An arginine projects from a helix near the start of the target, a flavin reductase from Chloroflexota, and meets acidic side chains, nonpolar side chains and backbone from an 89-residue minibinder. Elsewhere, the binder's second helix lies across a partly aromatic patch, and its third rests against a loop.

Target sequence: MIMPDTPSERPFDSRDFRNALGRFATGVTIVTTEYDGETRGMTCNGFMSVSLEPPLIVISVAHTATIHDMLAEGRYYGVSILSSAQEHLSNHFAGRPIDDLDDPFIRINDVPLIKDCAVYLIAKVVDAHPAGDHTLFIGEVEYLQYSDDDTPLLFYAGKYAGLAKE

Starting binder: SEDEEELRELLREGAEIFLDFAKRKKDKLSREKLVKYGVDNVFAFIEFQSGGLGFGETMLEAKEKMQKYLKENPNASPEEIAEFLKSLV

Modelled complex:
Amino acid sequence: MIMPDTPSERPFDSRDFRNALGRFATGVTIVTTEYDGETRGMTCNGFMSVSLEPPLIVISVAHTATIHDMLAEGRYYGVSILSSAQEHLSNHFAGRPIDDLDDPFIRINDVPLIKDCAVYLIAKVVDAHPAGDHTLFIGEVEYLQYSDDDTPLLFYAGKYAGLAKE
Amino acid sequence: SEDEEELRELLREGAEIFLDFAKRKKDKLSREKLVKYGVDNVFAFIEFQSGGLGFGETMLEAKEKMQKYLKENPNASPEEIAEFLKSLV
């Protein structure tokens, strides 16, 4: 292992940490919000269910992310879980905008979400917990909608993937 | 460091993403929005390529340098902005 230039004394570097965690396959979400007249979306795989009662989820958002400063306790965020057909939307909201994309947003209860996704969640931030160079935005889910006739877009080892066919 | 080398490579790729965005949107967005969204896209790209974990303080410093440059150079061309992005690390 090549040690970093910084004074870290850990037995692994940041590349090892990212690579190891990339072996945990996730779905892909677009996290959306609107604040001060601006609507933003961000591709996010740092999403997890937290609690059944109350119904809580969490997103992990880097302090450097634009959407970070749009979220706070009492504000809403939408989560749209992408299907296997929506890799282009994942790229779009991950800084690779596609040309001539029609407006991708819908709104439910005045919260932006992404058109044509099989799963929607709307959460109110109940805690914005500092966690190193990220903030954990714990949200209480106030709305959900899902379909069971879709296949997920997956992210694994830094690449998009899909479920194996039976 | 390997983090700095990795971030430098992503910034080079990000500079190309920025130029492509600026070319496609020059007649559709104000200059102010084009620069804001274009630079935001670069940092979103880097963040996603890092699995959402980012590059810690090095990334924060790079973003702060970029924000200072844009404030001090309000008329910088897209090409000048792309060159500065490549120099952040």

Nothing here is measured at the bench: the structures and all effects on binding are computed predictions. Each trial alters the running best, initially the starting binder, and substitutions always refer to binder residues.

## Trial 1: Y37R

Problem: Does Y37R, in helix 2, leave the binder's affinity intact?

Solution: Yes, predicted affinity is intact. The tyrosine only grazes target E38 and R40, and the arginine finds no lasting partner, so little seems to be lost or gained. The starting binder remains the running best.

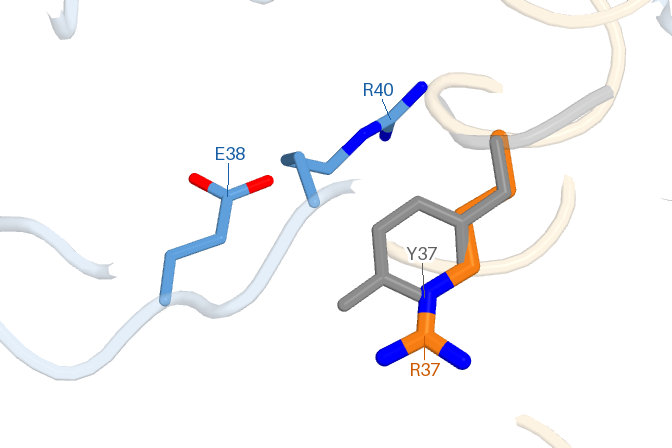
Y37R is shown with the old side chain in gray, the new one in orange, and target E38 and R40 in blue. Each close-up shows one of several predicted models, with close polar atoms joined by dashes; the description keeps to bonds found in a majority of the models.

## Trial 2: F48L

Problem: Imagine a binder that differs from the running best only by F48L, in helix 2. How would its affinity compare?

Solution: Predicted affinity is lower. Phenylalanine lies against target T43, A94, F155 and Y160, whereas leucine reaches only A94 and F155. Although binder A44 gains contact with target A94, the smaller side chain probably covers this patch too poorly. F48 stays.

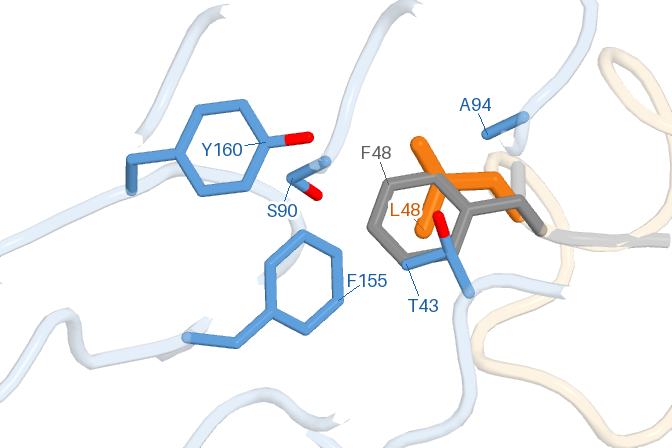
F48L is shown with target T43, S90, A94, F155 and Y160.

## Trial 3: E47N

Problem: Is binding enhanced by E47N, in helix 2?

Solution: Yes, predicted binding is enhanced. Glutamate brushes target M42, A62, T64 and A65, and asparagine brushes only A62. These faint contacts do not explain the gain, though removing a charge beside uncharged residues may lower the cost of shedding water. E47N joins the running best.

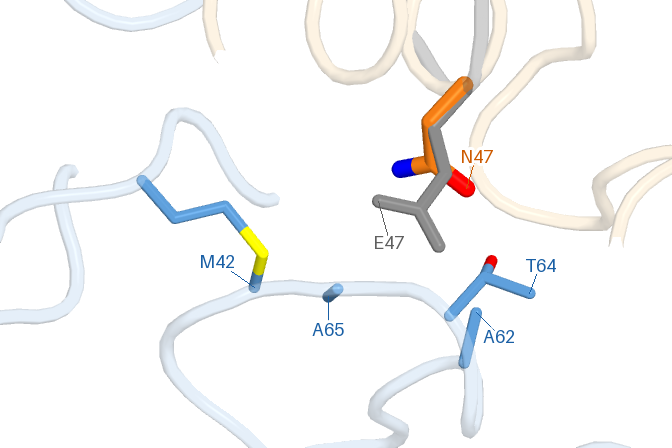
E47N is shown with target M42, A62, T64 and A65.

## Trial 4: L53D

Problem: Is L53D, in the loop after helix 2, favourable or unfavourable for binding?

Solution: Unfavourable, by prediction. Leucine nestles against target F17 and R18, while aspartate keeps only R18 and forms no salt bridge with it. The position appears to need a nonpolar surface despite the nearby positive charge, and L53 stays.

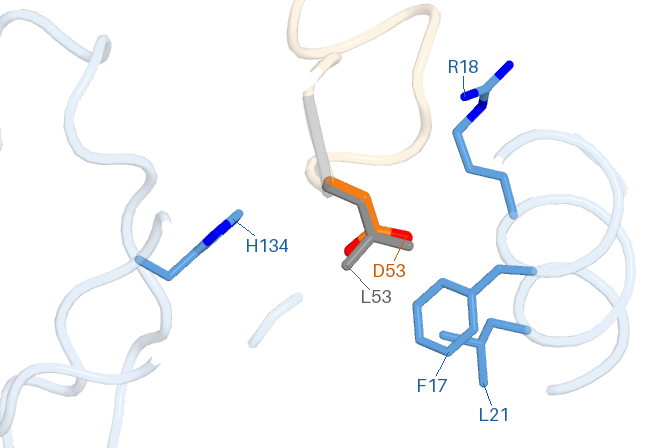
L53D is shown with target F17, R18, L21 and H134.

## Trial 5: A44W

Problem: Does A44W, in helix 2, leave affinity intact?

Solution: No, predicted affinity drops sharply. Alanine sits just within reach of target A94 and G95. The tryptophan variant cannot be placed reliably, so its contacts are unknown, but the large ring may simply lack room. A44 is retained.

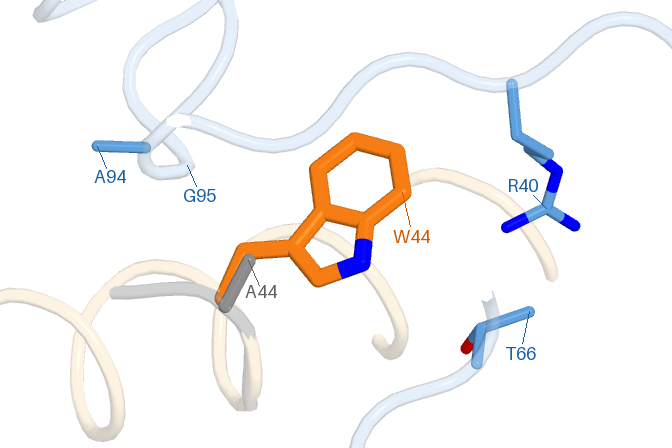
A44W is shown with target R40, T66, A94 and G95.

## Trial 6: F55E

Problem: Suppose the only substitution is F55E, in the loop after helix 2. How would affinity compare?

Solution: It is predicted to be lower. The ring's packing against target R18 gives way to a salt bridge. Binder G56 gains a backbone hydrogen bond to target D133 and binder M59 meets target T64, but binder E2 and D3 lose their salt bridges to target R15 and R18, respectively. The new charge pair apparently fails to repay these losses, and F55 stays.

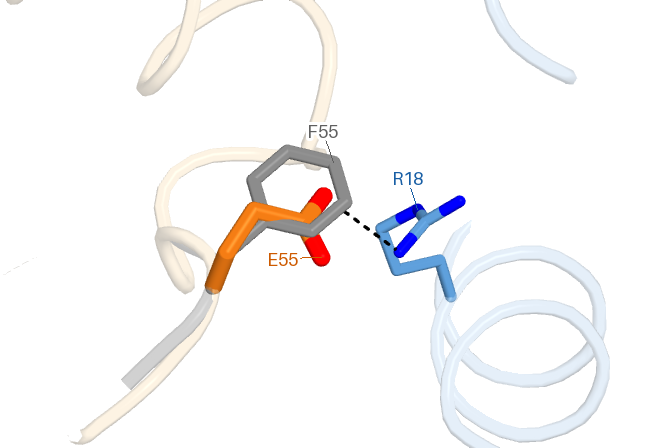
F55E is shown with target R18.

## Trial 7: M59E/L60I

Problem: Is binding enhanced by M59E/L60I, in helix 3?

Solution: Yes, modelled binding is enhanced. Methionine hardly reaches target T64, whereas glutamate rests against it and forms a hydrogen bond. Isoleucine keeps leucine's contact with the same threonine. The hydrogen bond is a plausible contributor, but neither substitution is tested alone, so the credit belongs to the pair. Both are carried forward.

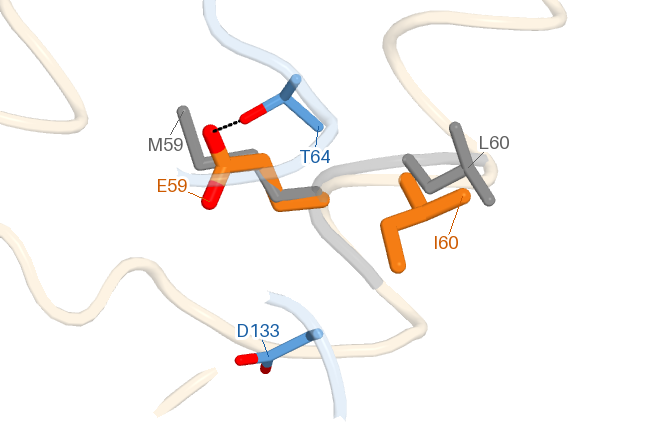
M59E/L60I is shown with target T64 and D133.

## Trial 8: F55D

Problem: Back in the loop, is F55D favourable or unfavourable for binding?

Solution: Strongly unfavourable, in the prediction. Aspartate scarcely reaches target R18, against which the ring rests. Binder S50 gains contact with that arginine, but binder D3 loses its salt bridge to it. Both acids fare worse than phenylalanine, suggesting that covering the arginine matters more here than matching its charge. F55 stays.

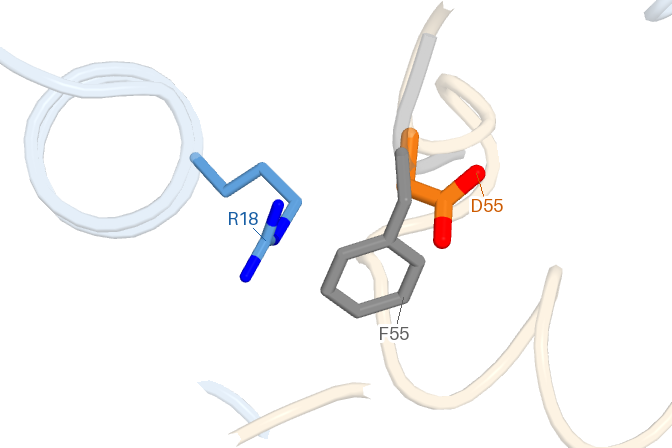
F55D is shown with target R18.

## Trial 9: F21Y

Problem: Does F21Y, in helix 1, preserve affinity?

Solution: Yes, computed affinity is about the same. Either ring lies against target P97, as aromatic rings often do with proline. Binder R24 adds a hydrogen bond to that proline's backbone and binder K28 a salt bridge to target D99, without evident benefit. The running best keeps F21.

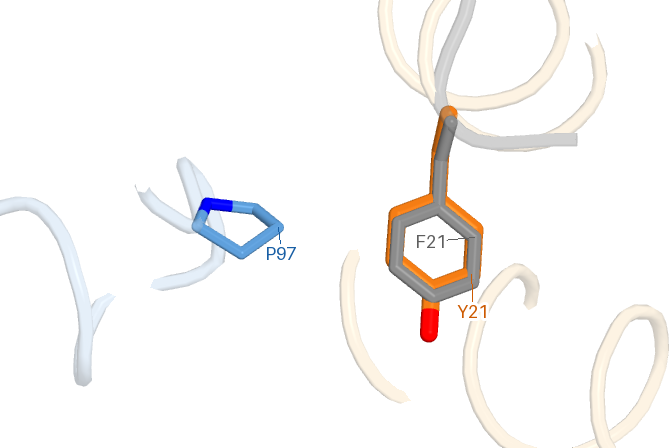
F21Y is shown with target P97.

## Trial 10: G56K

Problem: Imagine the running best with only G56K added, in the loop before helix 3. How would its affinity compare?

Solution: Predicted affinity is far lower. Glycine lightly touches target D133, while lysine forms a hydrogen bond to target S14. The contacts do not explain the loss; perhaps the loop needs glycine's backbone freedom, or the charge is unwelcome near the target's arginines. G56 stays.

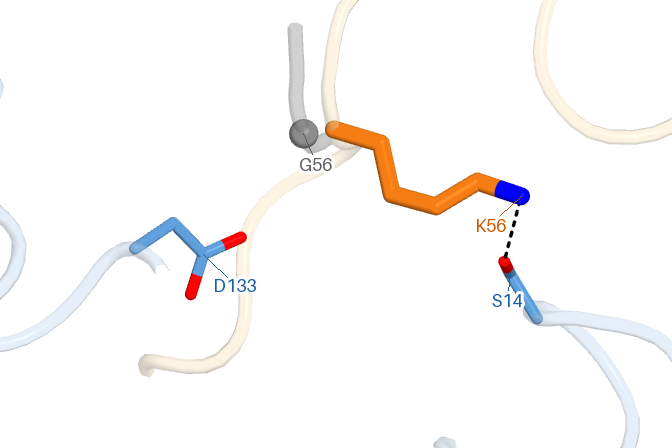
G56K is shown with target S14 and D133.

## Trial 11: N41T

Problem: Is binding enhanced by N41T, in helix 2?

Solution: No, predicted binding is diminished. Threonine keeps asparagine's contacts with target G95 and P97, but binder F21 leaves that proline and binder R24 loses its salt bridge to target D99. New links from binder K28 to target D99 and binder Y37 to target E38 apparently fail to compensate. The branched side chain may shift the local fit, and N41 stays.

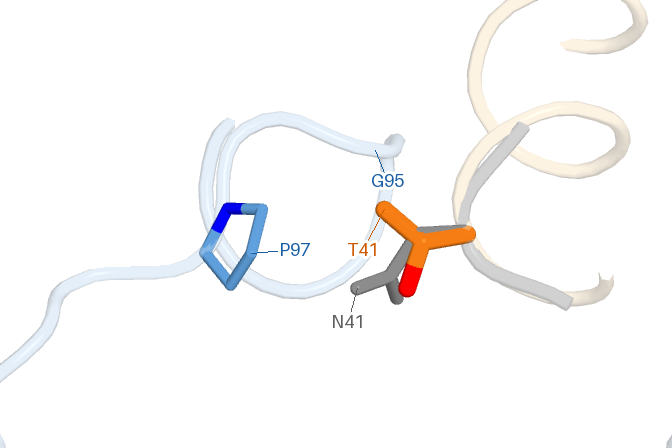
N41T is shown with target G95 and P97.

## Trial 12: N41Q

Problem: At the same position, is N41Q favourable or unfavourable for binding?

Solution: It is predicted to be very unfavourable. Glutamine retains the amide and still meets target G95 and P97, so the contacts leave the drop unexplained. Its extra length may be hard to accommodate against this target loop. N41 is retained.

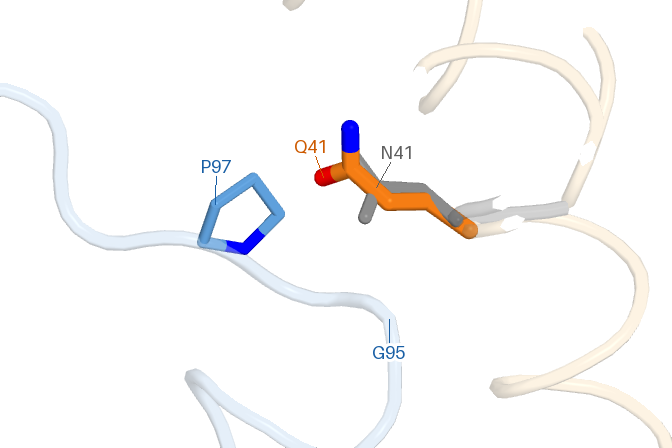
N41Q is shown with target G95 and P97.

## Trial 13: N41S

Problem: Does N41S leave affinity intact?

Solution: No, modelled affinity drops. Serine keeps target G95 but loses P97, although binder K25 gains a salt bridge to target D99. With branched, longer and shorter replacements all behind, asparagine's particular size and shape seem to suit this spot, and it stays.

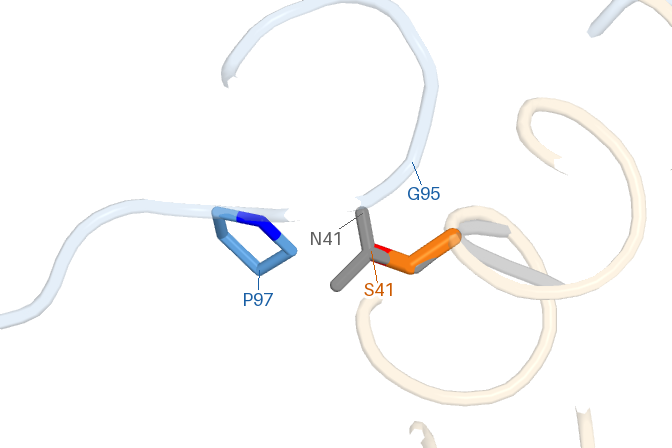
N41S is shown with target G95 and P97.

## Trial 14: E13W

Problem: Picture a binder differing from the running best only by E13W, in helix 1. How would its affinity compare?

Solution: Expected affinity is much lower. Glutamate forms a salt bridge with target R96, which tryptophan merely skims. Binder G54 also loses its backbone hydrogen bond to target R18. A ring seems a poor replacement for this charge pair, and E13 stays.

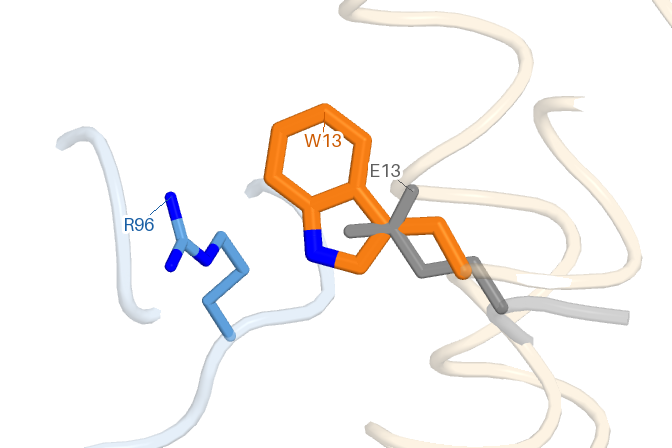
E13W is shown with target R96.

## Trial 15: F48Y

Problem: Is binding enhanced by F48Y, in helix 2?

Solution: No, computed binding is diminished. Tyrosine keeps target A94, F155 and Y160 and adds a hydrogen bond to Y160, but loses target T43, as leucine does. The hydroxyl may displace the ring or cost more to bury than its bond returns. F48 remains.

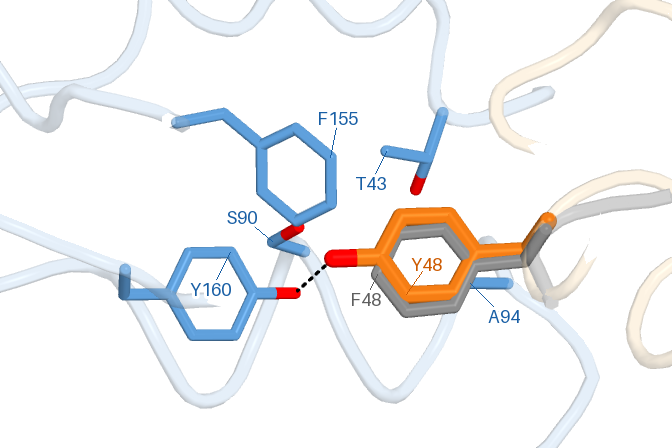
F48Y is shown with target T43, S90, A94, F155 and Y160.

## Trial 16: S50W

Problem: Is S50W, late in helix 2, favourable or unfavourable for binding?

Solution: Neither; the prediction looks neutral. Serine grazes target R18, while tryptophan spreads over target R18, N19 and G158, and binder A44 settles against target A94. There appears to be room for bulk but little reward for it. The running best keeps S50.

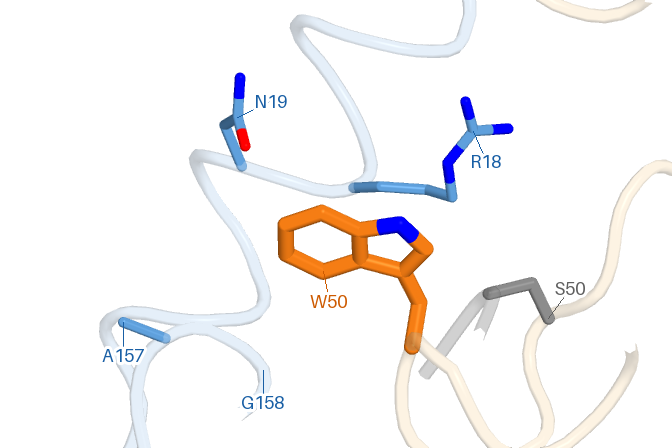
S50W is shown with target R18, N19, A157 and G158.

## Trial 17: G52F

Problem: Does G52F, in the loop after helix 2, leave affinity unchanged?

Solution: No, predicted affinity actually increases. Phenylalanine preserves glycine's backbone hydrogen bond to target H134 and adds packing against target T43, C44, N45 and F155. Binder A44 and L53 gain contact with target A94 and L21, respectively, while binder F48 gives up target T43 and binder E6 loses its salt bridge to target R18. The ring probably fills space that glycine leaves open. G52F is carried forward.

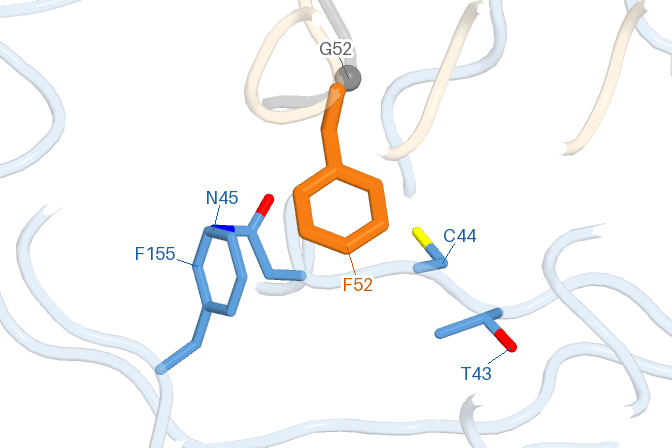
G52F is shown with target T43, C44, N45 and F155.

## What the target wants

The overall best design carries E47N/G52F/M59E/L60I. It is predicted to bind far better than the starting binder, and its interface is modelled with confidence.

Final binder: SEDEEELRELLREGAEIFLDFAKRKKDKLSREKLVKYGVDNVFAFINFQSGFLGFGETEIEAKEKMQKYLKENPNASPEEIAEFLKSLV

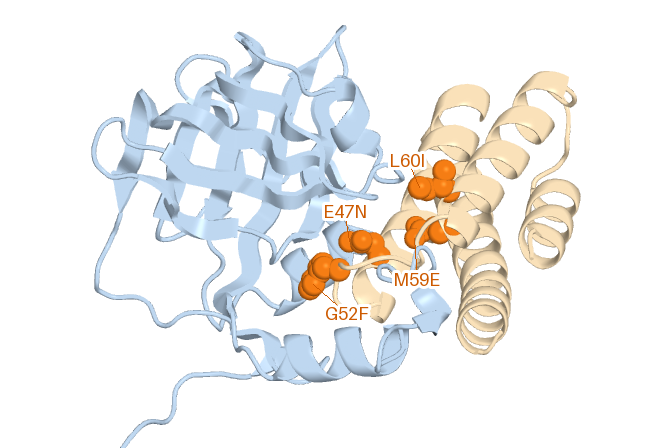
The whole final complex is shown with the target in pale blue, the binder in pale orange, and the E47N/G52F/M59E/L60I side chains as orange spheres.

The predictions favour a nonpolar centre: binder F48 against target A94, F155 and Y160, and binder F52 against target T43, C44, N45 and F155. Around target R18, they favour nonpolar L53 and F55 from the binder's loop, with the salt bridge supplied by D3 in helix 1. Target R96 appears to want an acid at binder position 13.

They also favour a small residue at binder position 44, glycine at 56, asparagine at 41 and 47, and the E59/I60 pair beside target T64. Binder position 21 accepts phenylalanine or tyrosine, while arginine at 37 and tryptophan at 50 make little predicted difference.

The predictions argue against acids at binder positions 53 and 55, tryptophan at 13 or 44, lysine at 56, and even close relatives of N41 and F48. On this target, a new hydrogen bond or salt bridge seems worth having only when the surrounding fit survives.